# Redesigning an antibody Fv against a YcfA-like protein

The starting design is an antibody Fv modelled against a YcfA-like protein. Every structure and every effect on binding described here comes from computation, with no experiment behind it.

Target sequence: MPKLPRLTAKEAEKLLFDADFILLRTQGSHRIYLKNEIRVVVPFHSGKIRHPKITKQVIKAIEETNQ

Starting design: VH: QVQLQESGPGLVKPSETLSLTCTVSGGSISDNDYAWGWIRQPPGKGLEWIGSIYGGRQTSYNPSLKSRVTISVDTSKNQFSLKMNSMTAADTAVYYCARGELHTDPDNPNRALVGFDYWGQGTLVTVSS VL: QSALTQPPSVSGAPGQRVAISCTGSSASINRRTSVHWYQQLPRTAPKLLIYGKSNRASGVPDRFSGSQSGTSASLVITGLQPEDEADYFCQSYVRSLNARVFGTGTKVTVL

Co-folded model of the target and the binder:
Amino acid sequence: MPKLPRLTAKEAEKLLFDADFILLRTQGSHRIYLKNEIRVVVPFHSGKIRHPKITKQVIKAIEETNQ
Amino acid sequence: QVQLQESGPGLVKPSETLSLTCTVSGGSISDNDYAWGWIRQPPGKGLEWIGSIYGGRQTSYNPSLKSRVTISVDTSKNQFSLKMNSMTAADTAVYYCARGELHTDPDNPNRALVGFDYWGQGTLVTVSS
Amino acid sequence: QSALTQPPSVSGAPGQRVAISCTGSSASINRRTSVHWYQQLPRTAPKLLIYGKSNRASGVPDRFSGSQSGTSASLVITGLQPEDEADYFCQSYVRSLNARVFGTGTKVTVL
């Protein structure tokens, strides 16, 4: 997963919505998404997501709910 | 304090559709912190999860029942409902509605822990010809 | 369907310790799952006791405790009381099925 392109928060949200996640709530700068029992938190700041682990968590969550 | 109450027929003929409603008071069905579920228990037997609705929008169903089950929400009445088609004698059970609070798992932050913390009293549904 | 096996019954005298096992597989209990426990008194709805392996639900006495290791979970009742006589169910989420699965149930008898 470290070789994935870096995502903006808006790009991560699009991937989550395309995978049928729902937006549960916005809490400060953070948006919380859910599908089944898989929960993902994305910080919404301008530019690319600063912490690559967040991008990995988004991709992992999408992969885990496709099965 | 939140309370859940099942309502619907106690007797259903074979092959017909069961329709149950859960009325929620003391809380909102639209609250995104909660999942709302249906669980059944045949007399003298164990518990079987039927399905849940998360955040008032996203449904999931027990794969063994999925082809004949629909869970829906009426936010204006603060209710969620179960329809189950093609009922048979094997579907005779007490049917419970329940609320599950979504907790963050500190060991797996990408997981929601959902334990059903409030239950209705249950309603017996008998399938008989 | 039951992917979670519990002993049909356990018993103990008042004040004693009883343990209830919940045995699954790598699909039903693993490092990514957390087992919940429910108490069901006769002719009543189930009541949440333990959620997320070891967290006691509100109002549950500290004599109830949960743990999870490998493909198994355990509910322990210390200081057994007559009112603890009930059925007990474990429950997990099986990701491959997208399903919540309850254990087979254990009747606790207080002697």
């Amino acid at each position: 997963m470290p070789k994935l392109p870096r995502l903006t928060a808006k790009e991560a949200e699009k991937l989550l919505f395309d995978a049928d996640f729902i937006l549960l709530r916005t809490q400060g700068s953070h948006r919380i998404y859910l599908k089944n029992e898989i929960r993902v938190v994305v910080p919404f700041h301008s530019g690319k997501i600063r912490h690559p682990k967040i991008t990995k968590q988004v991709i992992k969550a999408i992969e885990e709910t496709n099965q | 304090q939140v309370q859940l109450q099942e309502s619907g027929p106690g007797l259903v003929k074979p092959s017909e559709t069961l329709s149950l409603t859960c009325t929620v008071s003391g809380g909102s069905i639209s609250d995104n912190d909660y999942a709302w579920g249906w669980i059944r228990q045949p007399p003298g037997k164990g518990l079987e999860w039927i399905g849940s609705i998360y955040g008032g929008r996203q449904t999931s169903y027990n794969p063994s029942l999925k082809s004949r089950v629909t869970i829906s929400v009426d936010t204006s009445k603060n209710q969620f409902s179960l329809k189950m088609n093609s009922m048979t004698a094997a579907d005779t059970a007490v049917y419970y509605c329940a609320r599950g609070e979504l907790h963050t798992d500190p060991d797996n932050p990408n997981r929601a822990l959902v334990g059903f913390d409030y239950w209705g009293q249950g309603t017996l549904v008998t399938v008989s010809s | 369907q039951s992917a979670l096996t519990q002993p049909p019954s356990v018993s103990g005298a008042p004040g004693q310790r009883v343990a209830i096992s919940c045995t699954g597989s790598s699909a039903s209990i693993n490092r990514r799952t957390s087992v919940h426990w429910y108490q069901q008194l006769p002719r009543t709805a189930p009541k949440l006791l333990i959620y997320g392996k070891s967290n006691r639900a509100s109002g549950v006495p500290d004599r109830f405790s949960g743990s999870q290791s490998g493909t198994s979970a355990s509910l322990v009742i210390t200081g057994l009381q007559p009112e603890d006589e009930a059925d007990y169910f474990c429950q997990s989420y099986v990701r491959s099925l997208n399903a919540r699965v309850f254990g087979t149930g254990t009747k606790v008898t207080v002697l």

Binder residues are labelled VH or VL and numbered sequentially along each chain. Residues without a chain label belong to the target.

The Fv sits over the target's strands and the loop containing Asn36 and Glu37. CDR-H1 meets Leu24 and Arg25, while CDR-H2 covers Ile22 and the stretch from Leu34 to Asn36. CDR-H3 runs alongside Glu37 to Arg39, pairing backbone with backbone. CDR-L3 touches the loop and reaches Glu64 in a helix, and CDR-L1 lies near Lys60.

1. The first variant changes VL asparagine 98 to glutamate. This CDR-L3 asparagine packs against Asn36 and hydrogen bonds to it. Carrying the replacement, the binder is predicted to bind about as well as the starting design, which stays in place. The glutamate only grazes Asn36 and Thr65, while VH Arg111 gains a salt bridge with Glu64. The loss and the gain may roughly cancel.

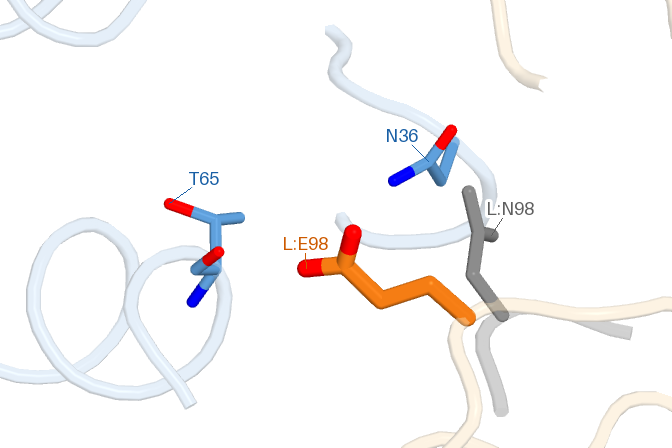
VL asparagine 98 to glutamate beside Asn36 and Thr65, with the old side chain in gray, the new one in orange and target residues in blue. These views use one predicted model apiece and draw its polar contacts as dashes; the description keeps to bonds found in a majority of the models.

2. Also in CDR-L3, VL arginine 95 to threonine replaces a side chain that packs against Glu64. Should it be adopted, the target is expected to be held more tightly, so this becomes the best design so far. The threonine only brushes Ile38 and Glu64, and VH Arg111 again forms a salt bridge with Glu64. Removing a long, positive neighbour may leave that glutamate freer to pair with VH Arg111, this time without giving up the bond to Asn36.

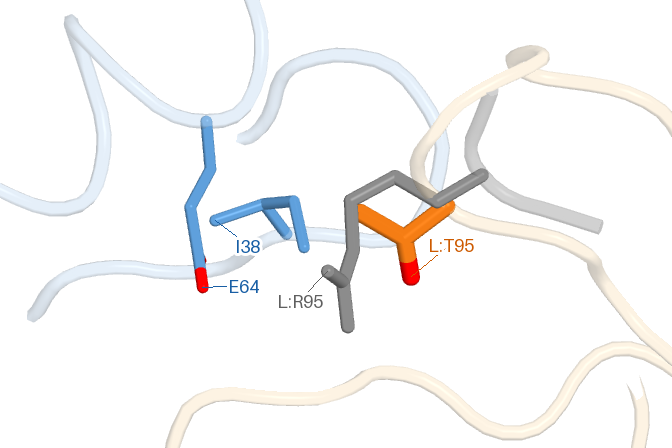
VL arginine 95 to threonine, with the target's Ile38 and Glu64.

3. Next come two CDR-H3 replacements, VH alanine 112 to isoleucine and VH aspartate 117 to glutamate. The alanine packs on Glu37 and shares a backbone hydrogen bond with it, while the aspartate has no lasting target contact. The computed result is no net effect on binding, and neither is kept. The isoleucine preserves the backbone bond and extends its packing to Leu34 and Arg39, but VH Val114 loses its packing on Glu37, which may offset the gain. The new glutamate stays out of contact.

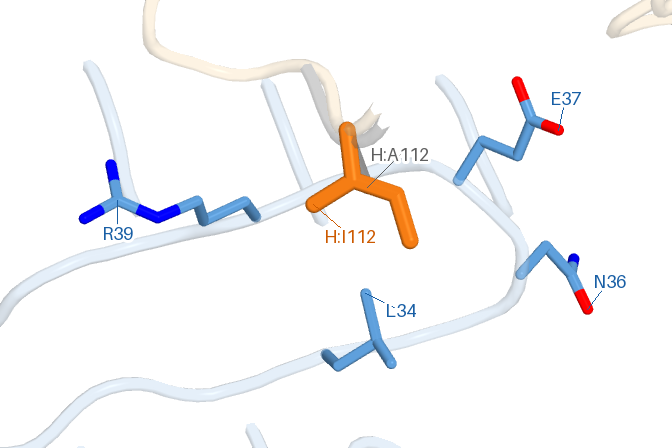
VH alanine 112 to isoleucine, with the target's Leu34, Asn36, Glu37 and Arg39.

4. VH aspartate 31 to serine alters a CDR-H1 residue with no steady hold on the target. In the model, this variant matches the best design so far, and it is set aside. The serine makes no contact either, so the charge here probably matters little.

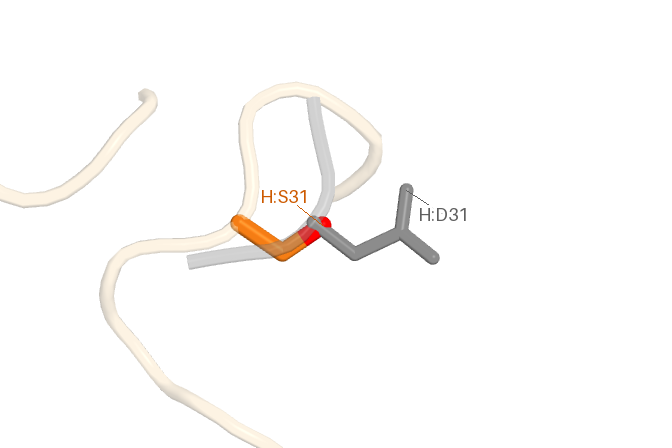
VH aspartate 31 to serine, with no target residue close enough to be drawn.

5. VH proline 109 to aspartate changes a CDR-H3 residue whose backbone hydrogen bonds to Arg39. The binder with this replacement is a weaker predicted hit than the best design so far and is dropped. It has no reliable modelled position on the target, so its contacts cannot be read. An acid near an arginine might look attractive, but proline restricts the backbone, and that stiffness may help present the loop to Arg39.

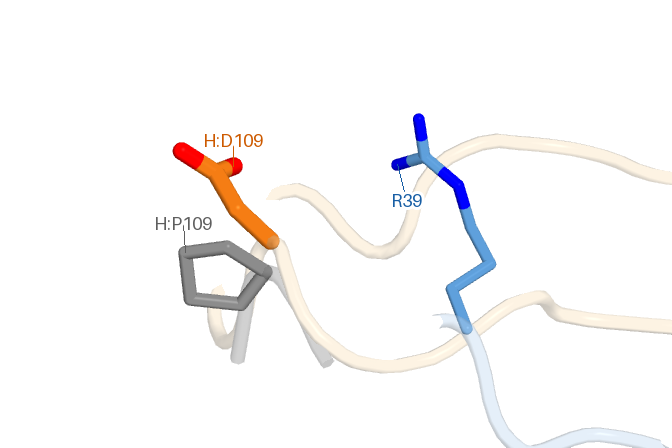
VH proline 109 to aspartate, with the target's Arg39.

6. VH alanine 112 to isoleucine returns, now with VL serine 28 to alanine. The alanine at VH 112 lies against Glu37, and the CDR-L1 serine has no stable contact. Once both are in the sequence, predicted affinity is essentially unchanged, and neither is retained. The isoleucine again reaches Leu34, Glu37 and Arg39, while VL Ala28 stays clear of the target. Broader packing evidently does not guarantee a better result.

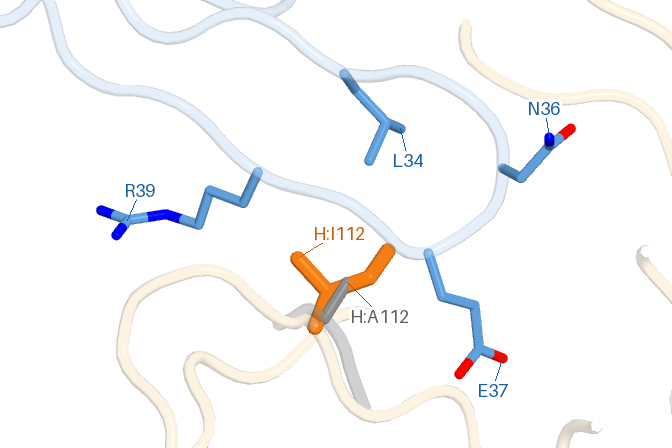
VH alanine 112 to isoleucine, alongside the target's Leu34, Asn36, Glu37 and Arg39.

7. This variant combines VH aspartate 33 to glutamate, VH serine 60 to glutamate and VL tyrosine 93 to phenylalanine. The CDR-H1 aspartate forms a salt bridge with Arg25, the CDR-H2 serine grazes Asn36, and the CDR-L3 tyrosine packs on Asn36 and Glu37. Carrying all three, the binder is greatly impaired in predicted binding and is discarded. No dependable bound structure emerges. A longer acid facing Arg25, a new charge near Asn36 or the missing tyrosine hydroxyl could each contribute.

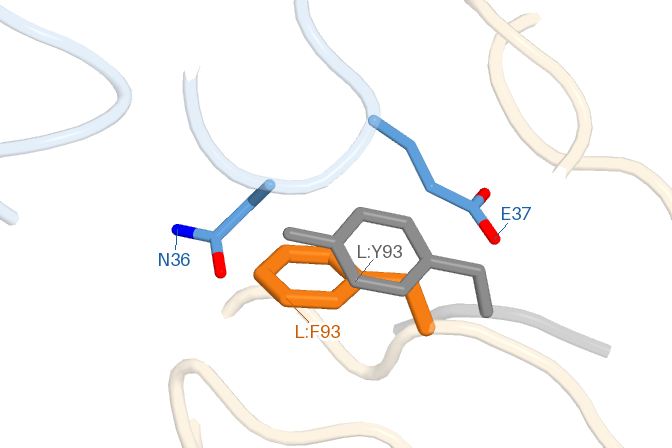
VL tyrosine 93 to phenylalanine, with the target's Asn36 and Glu37.

8. VL tyrosine 93 to leucine, made alone, changes the residue resting on Asn36 and Glu37. Should it be adopted, the target is expected to be held far more weakly, so the tyrosine stays. Again the model finds no convincing placement. This single change shows that the position matters, perhaps because leucine offers neither a flat ring nor a polar tip to the target's polar loop.

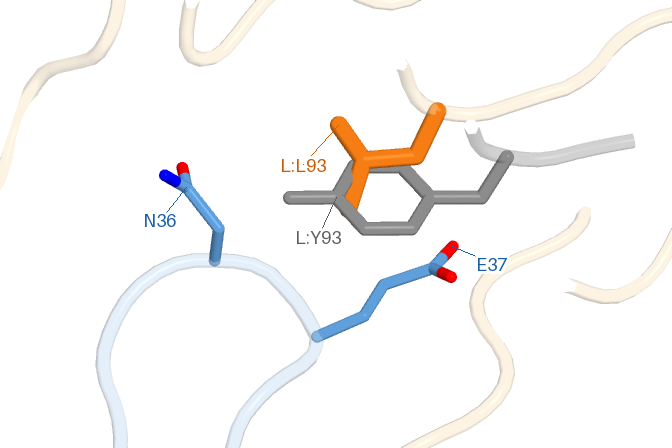
VL tyrosine 93 to leucine, with the target's Asn36 and Glu37.

9. VH alanine 112 to arginine is paired with VL tyrosine 93 to phenylalanine. Both original residues pack on Glu37, and the tyrosine also touches Asn36. What follows for computed binding is a large impairment, and the pair is dropped. The binding arrangement is too uncertain to interpret. An arginine could crowd the site or repel Arg39, and the hydroxyl may be missed, but phenylalanine is never tested alone.

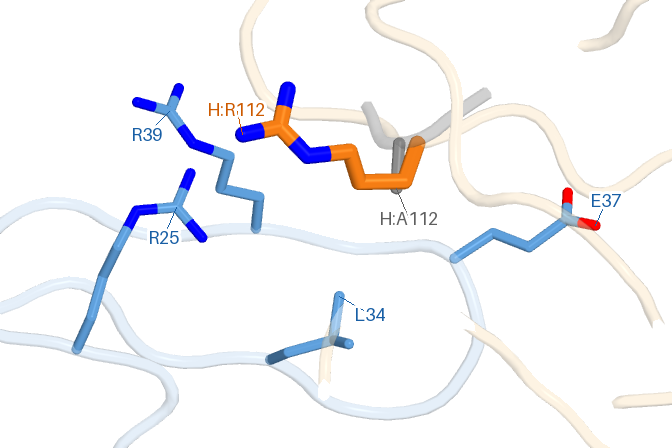
VH alanine 112 to arginine, with the target's Arg25, Leu34, Glu37 and Arg39.

10. Here VH alanine 112 to isoleucine, at the Glu37 contact, joins VL alanine 99 to leucine, at a CDR-L3 position with no steady target contact. This variant is predicted to outperform the best design so far, and both replacements carry forward. The isoleucine packs on Leu34, Glu37 and Arg39 and keeps its backbone bond, while VH Val114 loses its packing on Glu37. VL Leu99 stays off the target. Since the isoleucine's earlier pairings made no difference, the leucine may help indirectly, alone or in combination, though the contacts do not explain how.

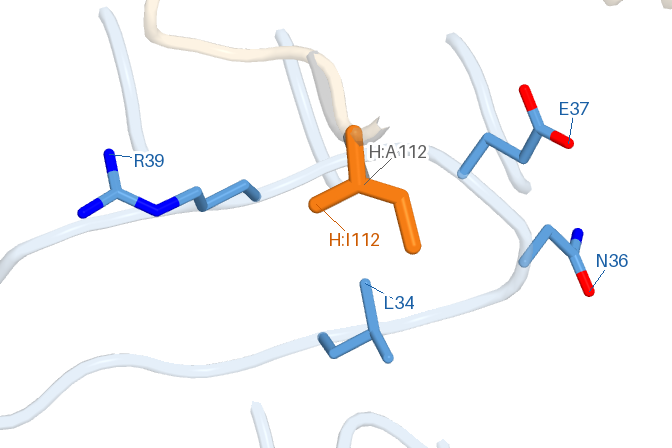
VH alanine 112 to isoleucine, shown with the target's Leu34, Asn36, Glu37 and Arg39.

11. VH glycine 55 to alanine, in CDR-H2, comes with VL serine 28 to alanine. Neither original residue has a lasting target contact. The binder with both is a stronger predicted hit and becomes the best design so far. VH Ala55 lightly touches Ile22 and Leu24, and VH Tyr54 gains packing on Asn36, although VL Asn98 loses its hydrogen bond there. VL Ala28 remains out of contact. A methyl group may suit this hydrophobic patch or steady the loop, but its effect is not isolated.

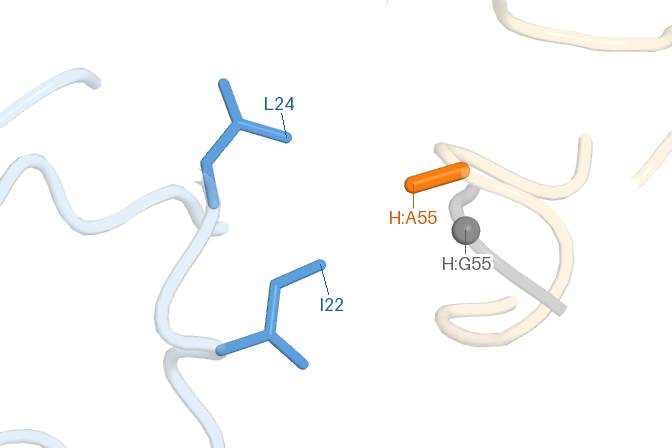
VH glycine 55 to alanine, with the target's Ile22 and Leu24.

12. The next variant makes VH arginine 57 to leucine, VH valine 114 to asparagine and VL arginine 32 to tyrosine. The CDR-H2 arginine packs on Ile22 and hydrogen bonds to the Leu23 backbone. The valine grazes Glu37, and the CDR-L1 arginine sits near the similarly charged Lys60. Once these are in the sequence, predicted affinity is lower, and the set is rejected. The leucine still packs on Ile22 but cannot make the side-chain bond to Leu23, a plausible cost. The asparagine only brushes Glu37 and the tyrosine makes no steady contact, while VL Asn98 regains its bond to Asn36.

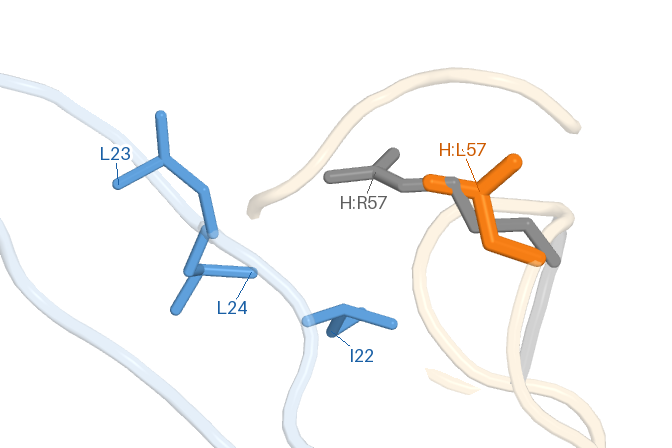
VH arginine 57 to leucine, with the target's Ile22, Leu23 and Leu24.

13. VH threonine 59 to isoleucine is combined with VH leucine 102 to isoleucine and VL arginine 32 to alanine. The CDR-H2 threonine has no stable contact, the CDR-H3 leucine packs on Leu24, and the arginine lies close to Lys60. Carrying these, the binder is improved in predicted binding and becomes the best design so far. VH Ile102 only grazes Leu34, and the other two new residues have no steady contact. Relief of repulsion from Lys60 is a reasonable guess, but variant 12 also removed that charge and fared worse, and neither variant isolates it.

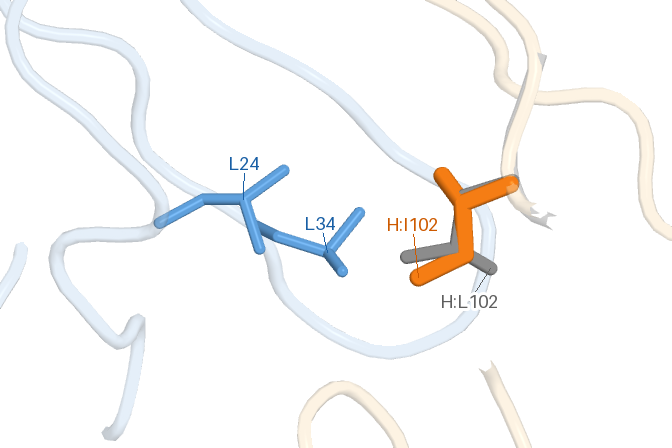
VH leucine 102 to isoleucine, with the target's Leu24 and Leu34.

14. VH glutamine 58 to valine accompanies VL tyrosine 93 to leucine. The CDR-H2 glutamine hydrogen bonds to the backbone of Asp20, Leu34 and Asn36 and packs on Ile22 and Lys35, while the tyrosine packs on Glu37. Should both be adopted, the modelled hold on the target is far weaker, so neither is kept. Both new residues retain the packing, but valine has no amide to make the hydrogen bonds. VH Thr104 also loses its bond and packing with Arg39, while VH Tyr54 gains both with Glu37. The lost bonds probably hurt, although the leucine was already damaging alone.

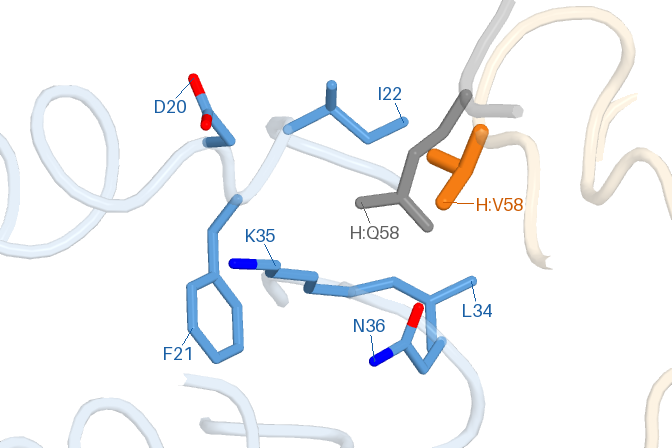
VH glutamine 58 to valine, with the target's Asp20, Phe21, Ile22, Leu34, Lys35 and Asn36.

15. This variant makes VH aspartate 33 to threonine, VH isoleucine 102 to asparagine and VH asparagine 110 to glutamine. The aspartate pairs with Arg25, the isoleucine brushes Leu34, and the CDR-H3 asparagine shares a backbone hydrogen bond with Arg39. Predicted binding suffers a large impairment, and the variant is dropped. VH Gln110 keeps the backbone bond and adds a hydrogen bond and packing with Gln57, but the other two positions lose contact. VH Asn32 also loses its backbone bond to Arg25, and VH Arg111 its salt bridge with Glu64. Together, these losses likely outweigh the new contact.

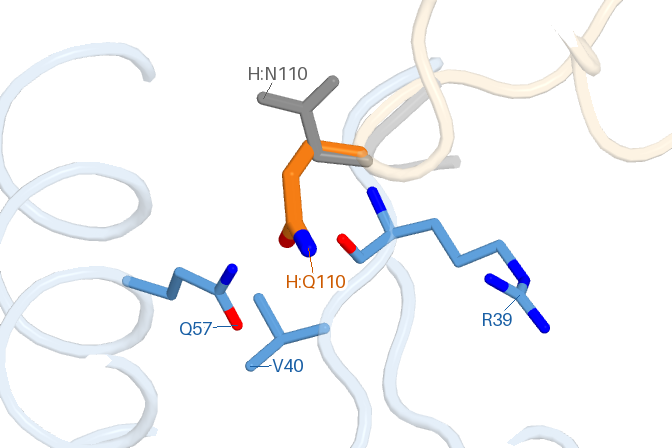
VH asparagine 110 to glutamine, with the target's Arg39, Val40 and Gln57.

The best design overall is variant 13, which has a confidently modelled interface and is predicted to bind far better than the start. It carries Ala55, Ile59, Ile102 and Ile112 in VH, and Ala28, Ala32, Thr95 and Leu99 in VL.

Final design: VH: QVQLQESGPGLVKPSETLSLTCTVSGGSISDNDYAWGWIRQPPGKGLEWIGSIYAGRQISYNPSLKSRVTISVDTSKNQFSLKMNSMTAADTAVYYCARGEIHTDPDNPNRILVGFDYWGQGTLVTVSS VL: QSALTQPPSVSGAPGQRVAISCTGSSAAINRATSVHWYQQLPRTAPKLLIYGKSNRASGVPDRFSGSQSGTSASLVITGLQPEDEADYFCQSYVTSLNLRVFGTGTKVTVL

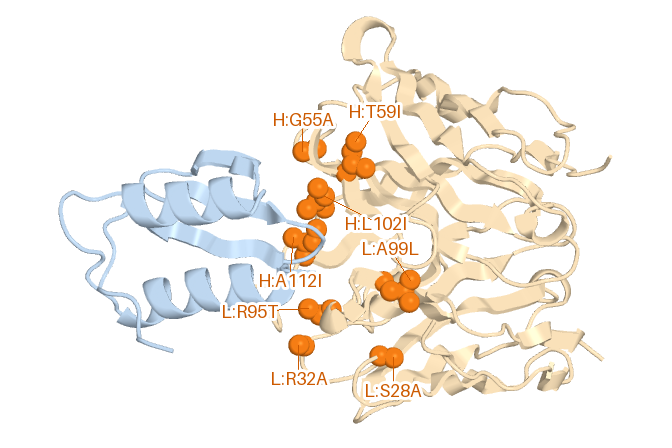
The whole final complex, with the target in pale blue, the binder in pale orange and the side chains that differ from the start as orange spheres.

Against this target, the predictions favor a binder that encloses the Asn36 and Glu37 loop and hydrogen bonds to the neighbouring strands. At the loop, that means tyrosine at VL 93, a positive VL Arg100 opposite Glu37, and support at Asn36 from VH Tyr54, VH Ser60 and VL Asn98. Along the strands, VH Asn32, Arg57 and Gln58 supply polar groups for the target's backbone. CDR-H3 holds Arg39 through VH Thr104 and the backbone of VH Pro109 and Asn110, with hydrophobic VH Ile112 packed alongside. At the edges, the favored pattern is a short acid at VH 33 for Arg25 and an arginine at VH 111 for Glu64, with small, uncharged residues at VL 95 and VL 32.

The clearest things to avoid are leucine at VL 93 and aspartate at VH 109, each predicted to weaken binding on its own. The combined variants also argue, less directly, against removing the VL Tyr93 hydroxyl, altering VH Asp33, placing arginine at VH 112, or trading the hydrogen bonds of VH Arg57 and Gln58 for hydrophobic packing alone.